Side-chain swaps in a nanobody directed at a PemK/MazF family toxin

The target was a type II toxin-antitoxin system PemK/MazF family toxin from Carnobacterium maltaromaticum.

Target sequence: MYKSKQGDILFINLNPTKGYEQSGIRPVVVVSNDVYNSFSPIRIIAPITNTNREFPLNVKLPDSIKTTGTVICQHIRAVDTEQREATFKEKLPAETLEKILAIVPNLF

Starting nanobody, numbered sequentially along the chain: DVQLVESGGGSVQAGGSLRLSCAASGKFFRILFMGWFRQAPGKEREGVAAGDAITGILYYADSVKGRFTVSLDNAENTVYLQMNSLKPEDTALYYCAAIVRVTSSSGAPRLSDYWGQGTQVTVSS

Backbone model:
Amino acid sequence: MYKSKQGDILFINLNPTKGYEQSGIRPVVVVSNDVYNSFSPIRIIAPITNTNREFPLNVKLPDSIKTTGTVICQHIRAVDTEQREATFKEKLPAETLEKILAIVPNLF
Amino acid sequence: DVQLVESGGGSVQAGGSLRLSCAASGKFFRILFMGWFRQAPGKEREGVAAGDAITGILYYADSVKGRFTVSLDNAENTVYLQMNSLKPEDTALYYCAAIVRVTSSSGAPRLSDYWGQGTQVTVSS
Repeated sequence: MYKSKQGDILFINLNPTKGYEQSGIRPVVVVSNDVYNSFSPIRIIAPITNTNREFPLNVKLPDSIKTTGTVICQHIRAVDTEQREATFKEKLPAETLEKILAIVPNLF
Repeated sequence: DVQLVESGGGSVQAGGSLRLSCAASGKFFRILFMGWFRQAPGKEREGVAAGDAITGILYYADSVKGRFTVSLDNAENTVYLQMNSLKPEDTALYYCAAIVRVTSSSGAPRLSDYWGQGTQVTVSS
């Protein structure tokens, strides 16, 4: 069982209700703090998409990593990553993580 | 700007008790989540017990449930760990850690984690 940490890119099933159009595993980035992450399987995640790059608070992933797309910072959500059997893909570069963490507090 | 200072570590025989404390100090901050981690030689650091200062919800690792009690004193910005029925496998360096909201005059509120230097707990058989 993988215990995800802040900055991890995970594959996770985000479909809360069954729909045949939405049956895929999708990439997300963990944004929740590792002090909290150590006590709970719940993670605050931001989804990654290759579509709709018009939102001003999106963070494009760098070309230097395997995952492509854009982090949708305004769509953060809490998910139980153990129940959804999330798997580790790669770690986000520190510079990109810092951009995301600078944006998320300003959503409130 | 925020410091965490642990105390209460030491050596004790199996079956004994210790009480750890950790106080946060600084200006213009609020504790959101505070607790204890430990790391034994050759092992990964693990969460032991913690509390959500807003909701009052307490968290425990399975290995310490029923033996350890975490408590928060929000007025004193202090977290305590009462450790009873200690076992040799509880031997580790114990760290205090907190998620803190800092509202300094220099800008918007920021969330940061802070860590103490650690205090050694040694349980002999």

All structures, and all verdicts on how a swap affected binding, were computed rather than measured.

Design 1 carried I99V/D113E in the binder's CDR3. I99 had packed against target N33, V35 and Y36, while D113 hydrogen-bonded to N33 and touched V35. The modelled interface deteriorated, and the starting sequence remained the working design. The variant could not be placed reliably. Shortening the hydrophobic side chain or lengthening the acid could each have disturbed the fit.

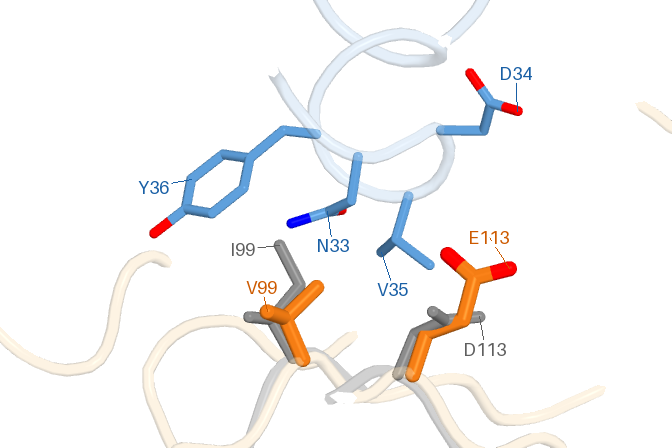
I99V/D113E near target N33, D34, V35 and Y36, with old side chains in gray, new ones in orange and target residues in blue. Here and below, any dashes link polar atoms that lie close in one sampled model; a bond that most other predictions lack is treated as absent in the text.

Design 2 introduced I99Y alone, placing an aromatic ring where isoleucine had met target N33, V35 and Y36. It was predicted to bind more weakly. Its position on the toxin was uncertain, and the ring may have been too bulky for the site.

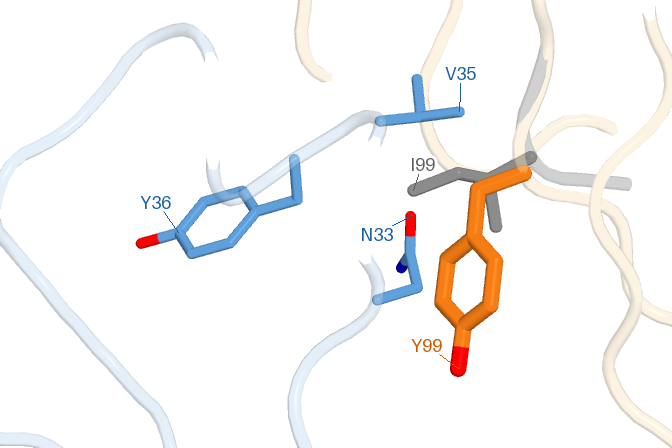
I99Y beside target N33, V35 and Y36.

Design 3 made the CDR1 swap F33A, removing a ring that lay against target V35, Y36 and F39. This was predicted to be severely damaging. No dependable complex emerged, plausibly because a methyl group could not cover the same hydrophobic patch.

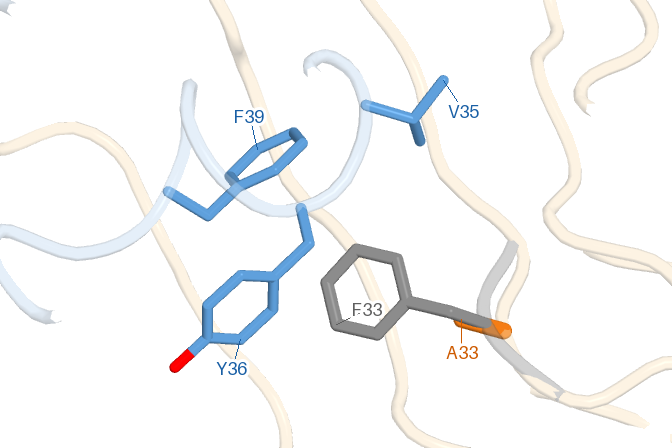
F33A, overlaid on the working design's pose, with target V35, Y36 and F39.

Design 4 combined F33E with Y59V in CDR2. F33 had contacted target V35, Y36 and F39, and Y59 had rested on F39. The pair was far inferior by the score and left the binding mode unresolved. Removing both rings and bringing a charge to a nonpolar surface were likely liabilities, although their shares could not be separated.

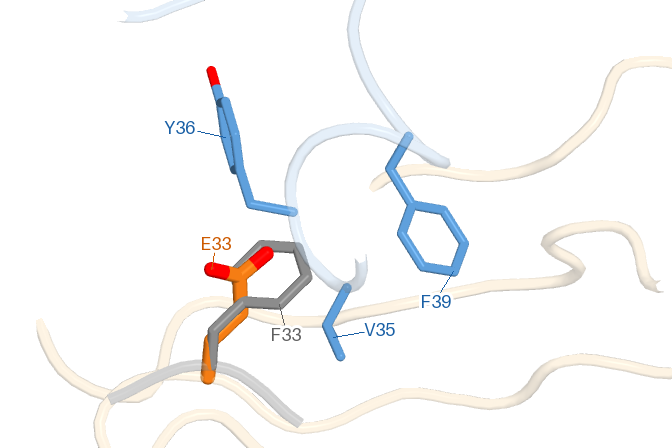
F33E, superimposed on the working design's pose, near target V35, Y36 and F39.

Design 5 tested F33M/A50M, replacing the ring on target V35, Y36 and F39 and the small CDR2 residue against F39. The modelled interface deteriorated sharply, with no trustworthy placement. Both new side chains were nonpolar, which suggested that hydrophobicity could not substitute for shape.

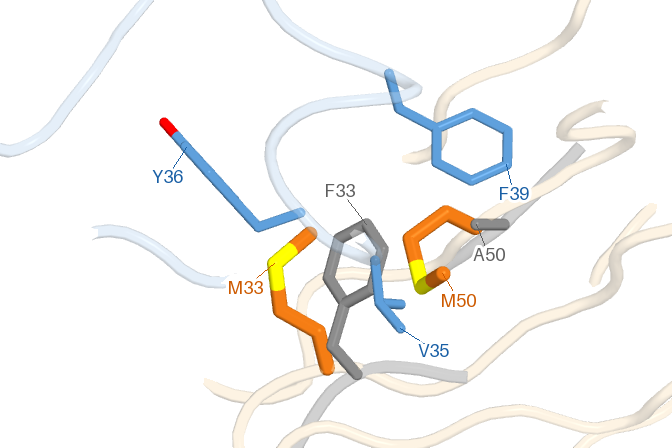
F33M/A50M with target V35, Y36 and F39.

Design 6 paired A50L with I99Y, enlarging the residue that touched target F39 and the one that touched N33, V35 and Y36. Much weaker binding was predicted, and the nanobody's orientation was uncertain. The decline exceeded that for I99Y alone, suggesting that leucine added crowding at position 50.

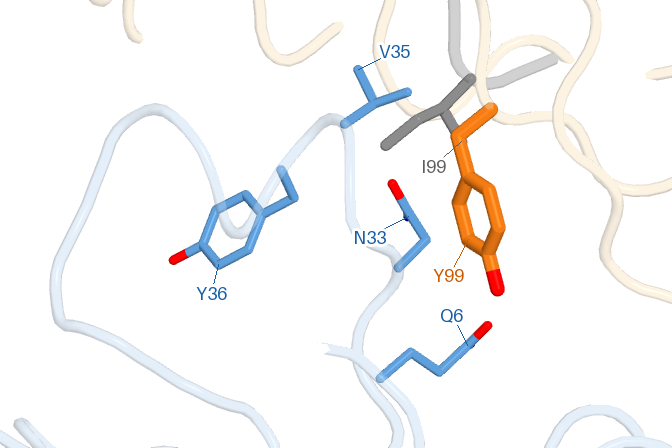
I99Y among target Q6, N33, V35 and Y36.

Design 7, F33Y, added a hydroxyl to the ring that contacted target V35, Y36 and F39. The swap was predicted to be highly damaging. The new contacts could not be established, but the site may have lacked room or a polar partner for the hydroxyl.

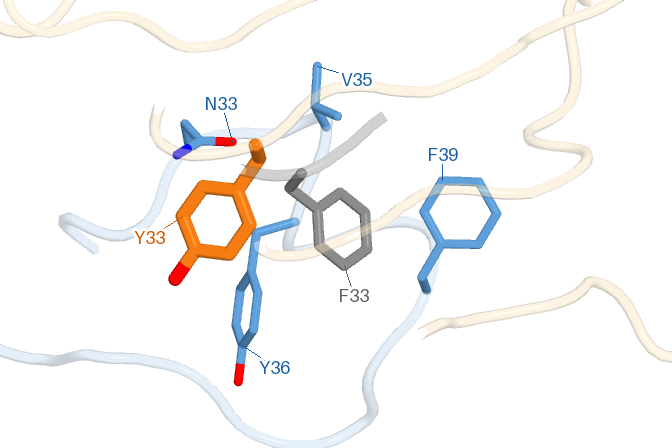
F33Y next to target N33, V35, Y36 and F39.

Design 8 contained A50M alone, lengthening the side chain that met target F39. By the score it was greatly inferior, and it yielded no reliable complex. Methionine here was thus harmful even with F33 intact, probably because there was little spare room beside F39.

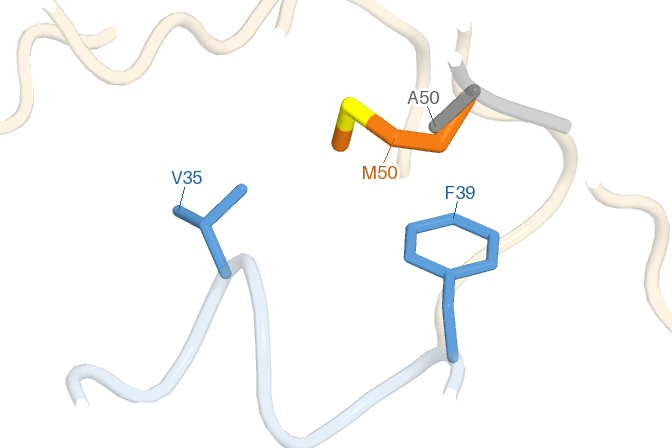
A50M near target V35 and F39.

Design 9 used F33V, putting a small branched side chain in place of the ring on target V35, Y36 and F39. Predicted binding fell steeply, and the placement was unconvincing. Together with the alanine and tyrosine results, this implied a need for phenylalanine's broad, wholly nonpolar ring.

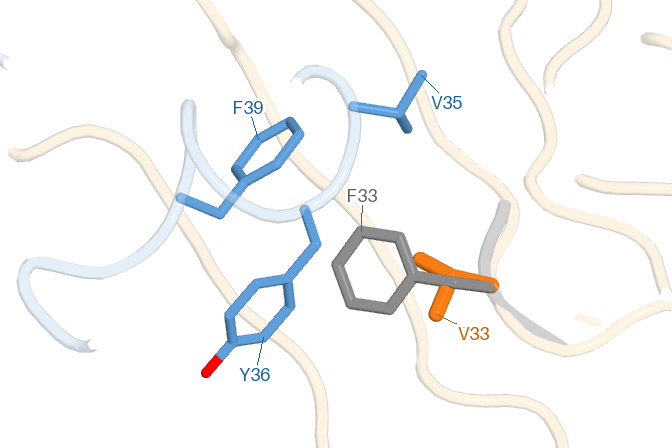
F33V, laid over the working design's pose, with target V35, Y36 and F39.

Design 10 made the CDR3 swap P109K, at a proline with no consistent target contact. The modelled interface improved, and this became the working design. K109 formed a backbone hydrogen bond with target N106, and binder L111 now packed against target P105. Proline restricts the backbone and lacks an amide hydrogen, so its removal may have let the loop settle against this helix.

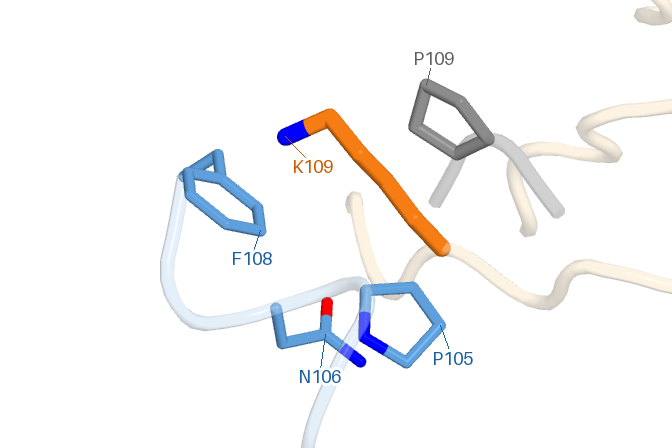
P109K with target P105, N106 and F108.

Design 11 added S104D/S112N in CDR3. S104 had no persistent contact with the toxin, and S112 only grazed target N33. The variant was predicted to bind more tightly, and both swaps entered the working design. D104 still had no regular partner and N112 remained marginal to N33, so the contacts did not explain the gain, and neither swap could be credited alone.

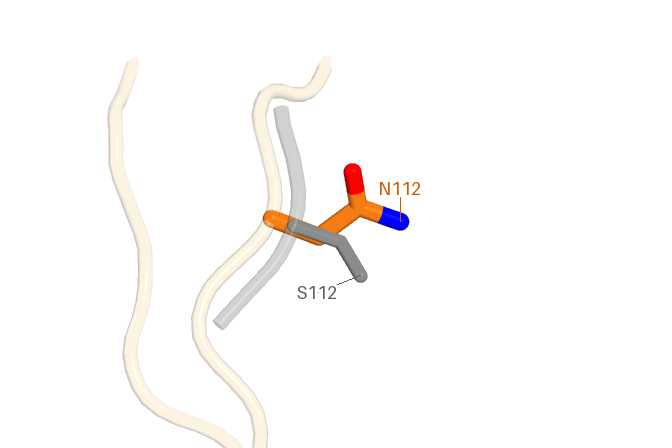
S112N, with no target residue near enough to be drawn.

Design 12 introduced I99L, exchanging the isoleucine on target N33, V35 and Y36 for its isomer. The modelled interface deteriorated greatly, and the swap was dropped. L99 kept the N33 contact but lost V35 and Y36. Because the two side chains are equal in size, the position of the branch probably mattered.

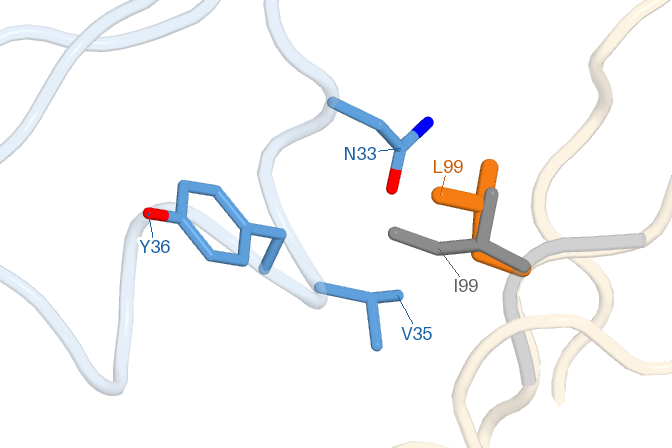
I99L alongside target N33, V35 and Y36.

Design 13 carried A108S, at a CDR3 residue that brushed target N106. The swap was predicted to be tolerated, with essentially no change, and was not retained. S108 touched N106 just as lightly, so its hydroxyl apparently found no useful role.

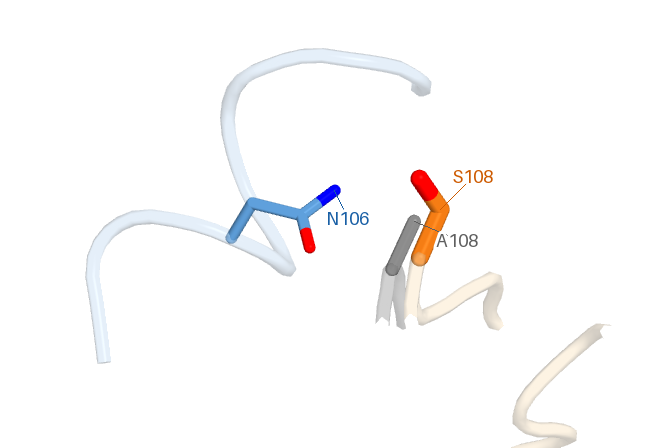
A108S beside target N106.

Design 14, L111D, placed an acid at the CDR3 position that packed against target P105. It was predicted to be strongly advantageous and became the working design. D111 still lay against P105, and neighboring binder R110 gained a salt bridge to target E98, while a hydrogen bond from binder K109 to the backbone of target F108 was lost. The benefit may have been indirect, with aspartate favoring a loop conformation that presented the arginine to E98.

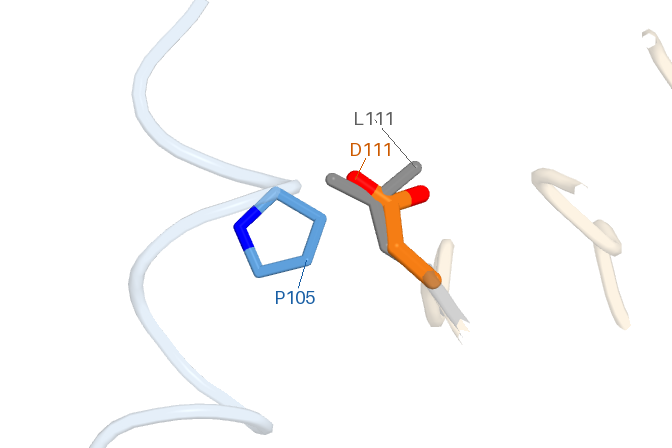
L111D with target P105.

Design 15 made the swap A50I at the alanine touching target F39. This variant was far inferior by the score and could not be positioned with confidence. As with methionine, a larger side chain probably obstructed the close approach of F39.

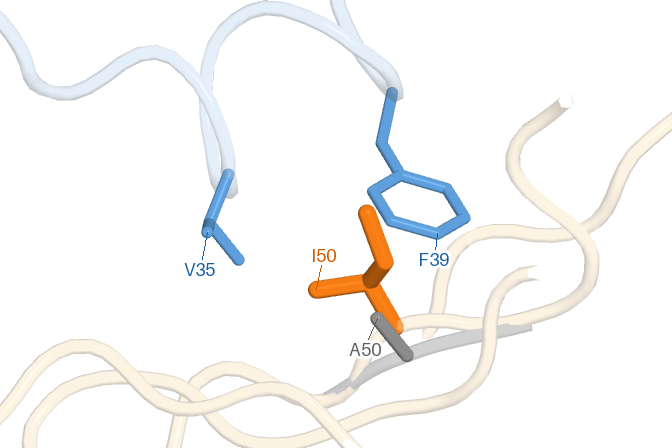
A50I, overlaid on the working design's pose, near target V35 and F39.

Design 16 combined A97L/R110Y in CDR3. A97 had packed against target V35, while R110 formed the salt bridge to E98, lay against L101 and hydrogen-bonded to its backbone. Binding was predicted to be much weaker, with no credible arrangement of the complex. Tyrosine could not supply the positive charge and leucine may have crowded V35, but neither swap was tested alone.

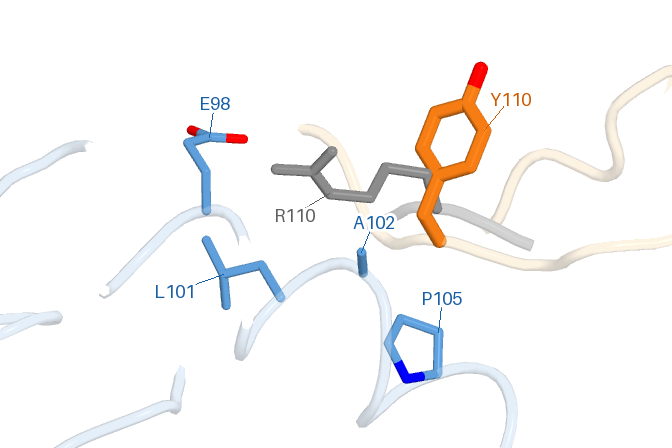
R110Y, superimposed on the working design's pose, with target E98, L101, A102 and P105.

Design 17 tested I99Q, a polar replacement for the residue on target N33, V35 and Y36. The modelled interface deteriorated, and the working design stood. Q99 packed only against N33, while binder D113 gained a hydrogen bond to the backbone of target V35. That bond apparently did not repay the lost hydrophobic packing.

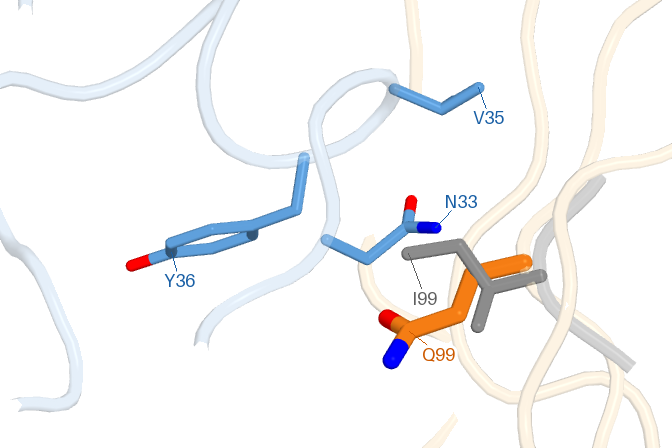
I99Q near target N33, V35 and Y36.

The best design overall was design 14, carrying S104D/P109K/L111D/S112N. It had a confidently modelled interface and was predicted to bind far more tightly than the starting nanobody.

Final sequence: DVQLVESGGGSVQAGGSLRLSCAASGKFFRILFMGWFRQAPGKEREGVAAGDAITGILYYADSVKGRFTVSLDNAENTVYLQMNSLKPEDTALYYCAAIVRVTDSSGAKRDNDYWGQGTQVTVSS

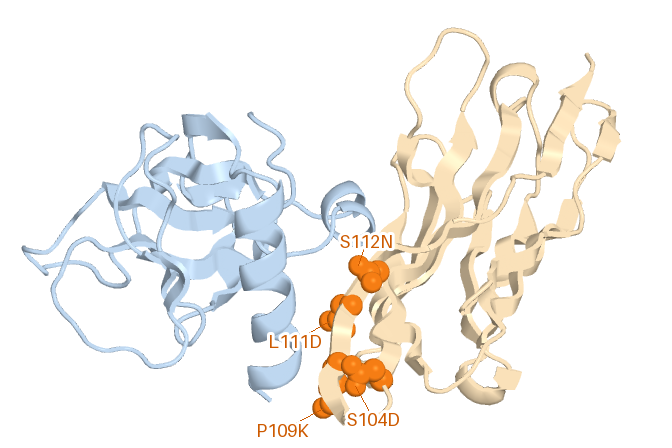
The final complex, with the target in pale blue, the binder in pale orange and side chains that differ from the start as orange spheres.

The predictions favored a closely fitted nonpolar surface over the target helix bearing V35, Y36 and F39. On the binder, this meant phenylalanine at 33, isoleucine at 99 and a small residue at 50. Y59 on target F39, A97 on V35, and D113 hydrogen-bonded to N33 completed the site, although they were changed only in combination. Framework residues F37, against target V35, S38 and F39, and W115, against V35, were never varied.

The predicted gains all came from CDR3, chiefly where it met the target helix bearing E98, L101, P105 and N106. There the models favored lysine over proline at binder position 109, with a backbone hydrogen bond to N106, and aspartate at 111 against P105, alongside an arginine at 110 that paired with E98. The predictions argued against added bulk at 50 and against altering the shape or polarity of F33 or I99, even by swaps as conservative as F33Y and I99L.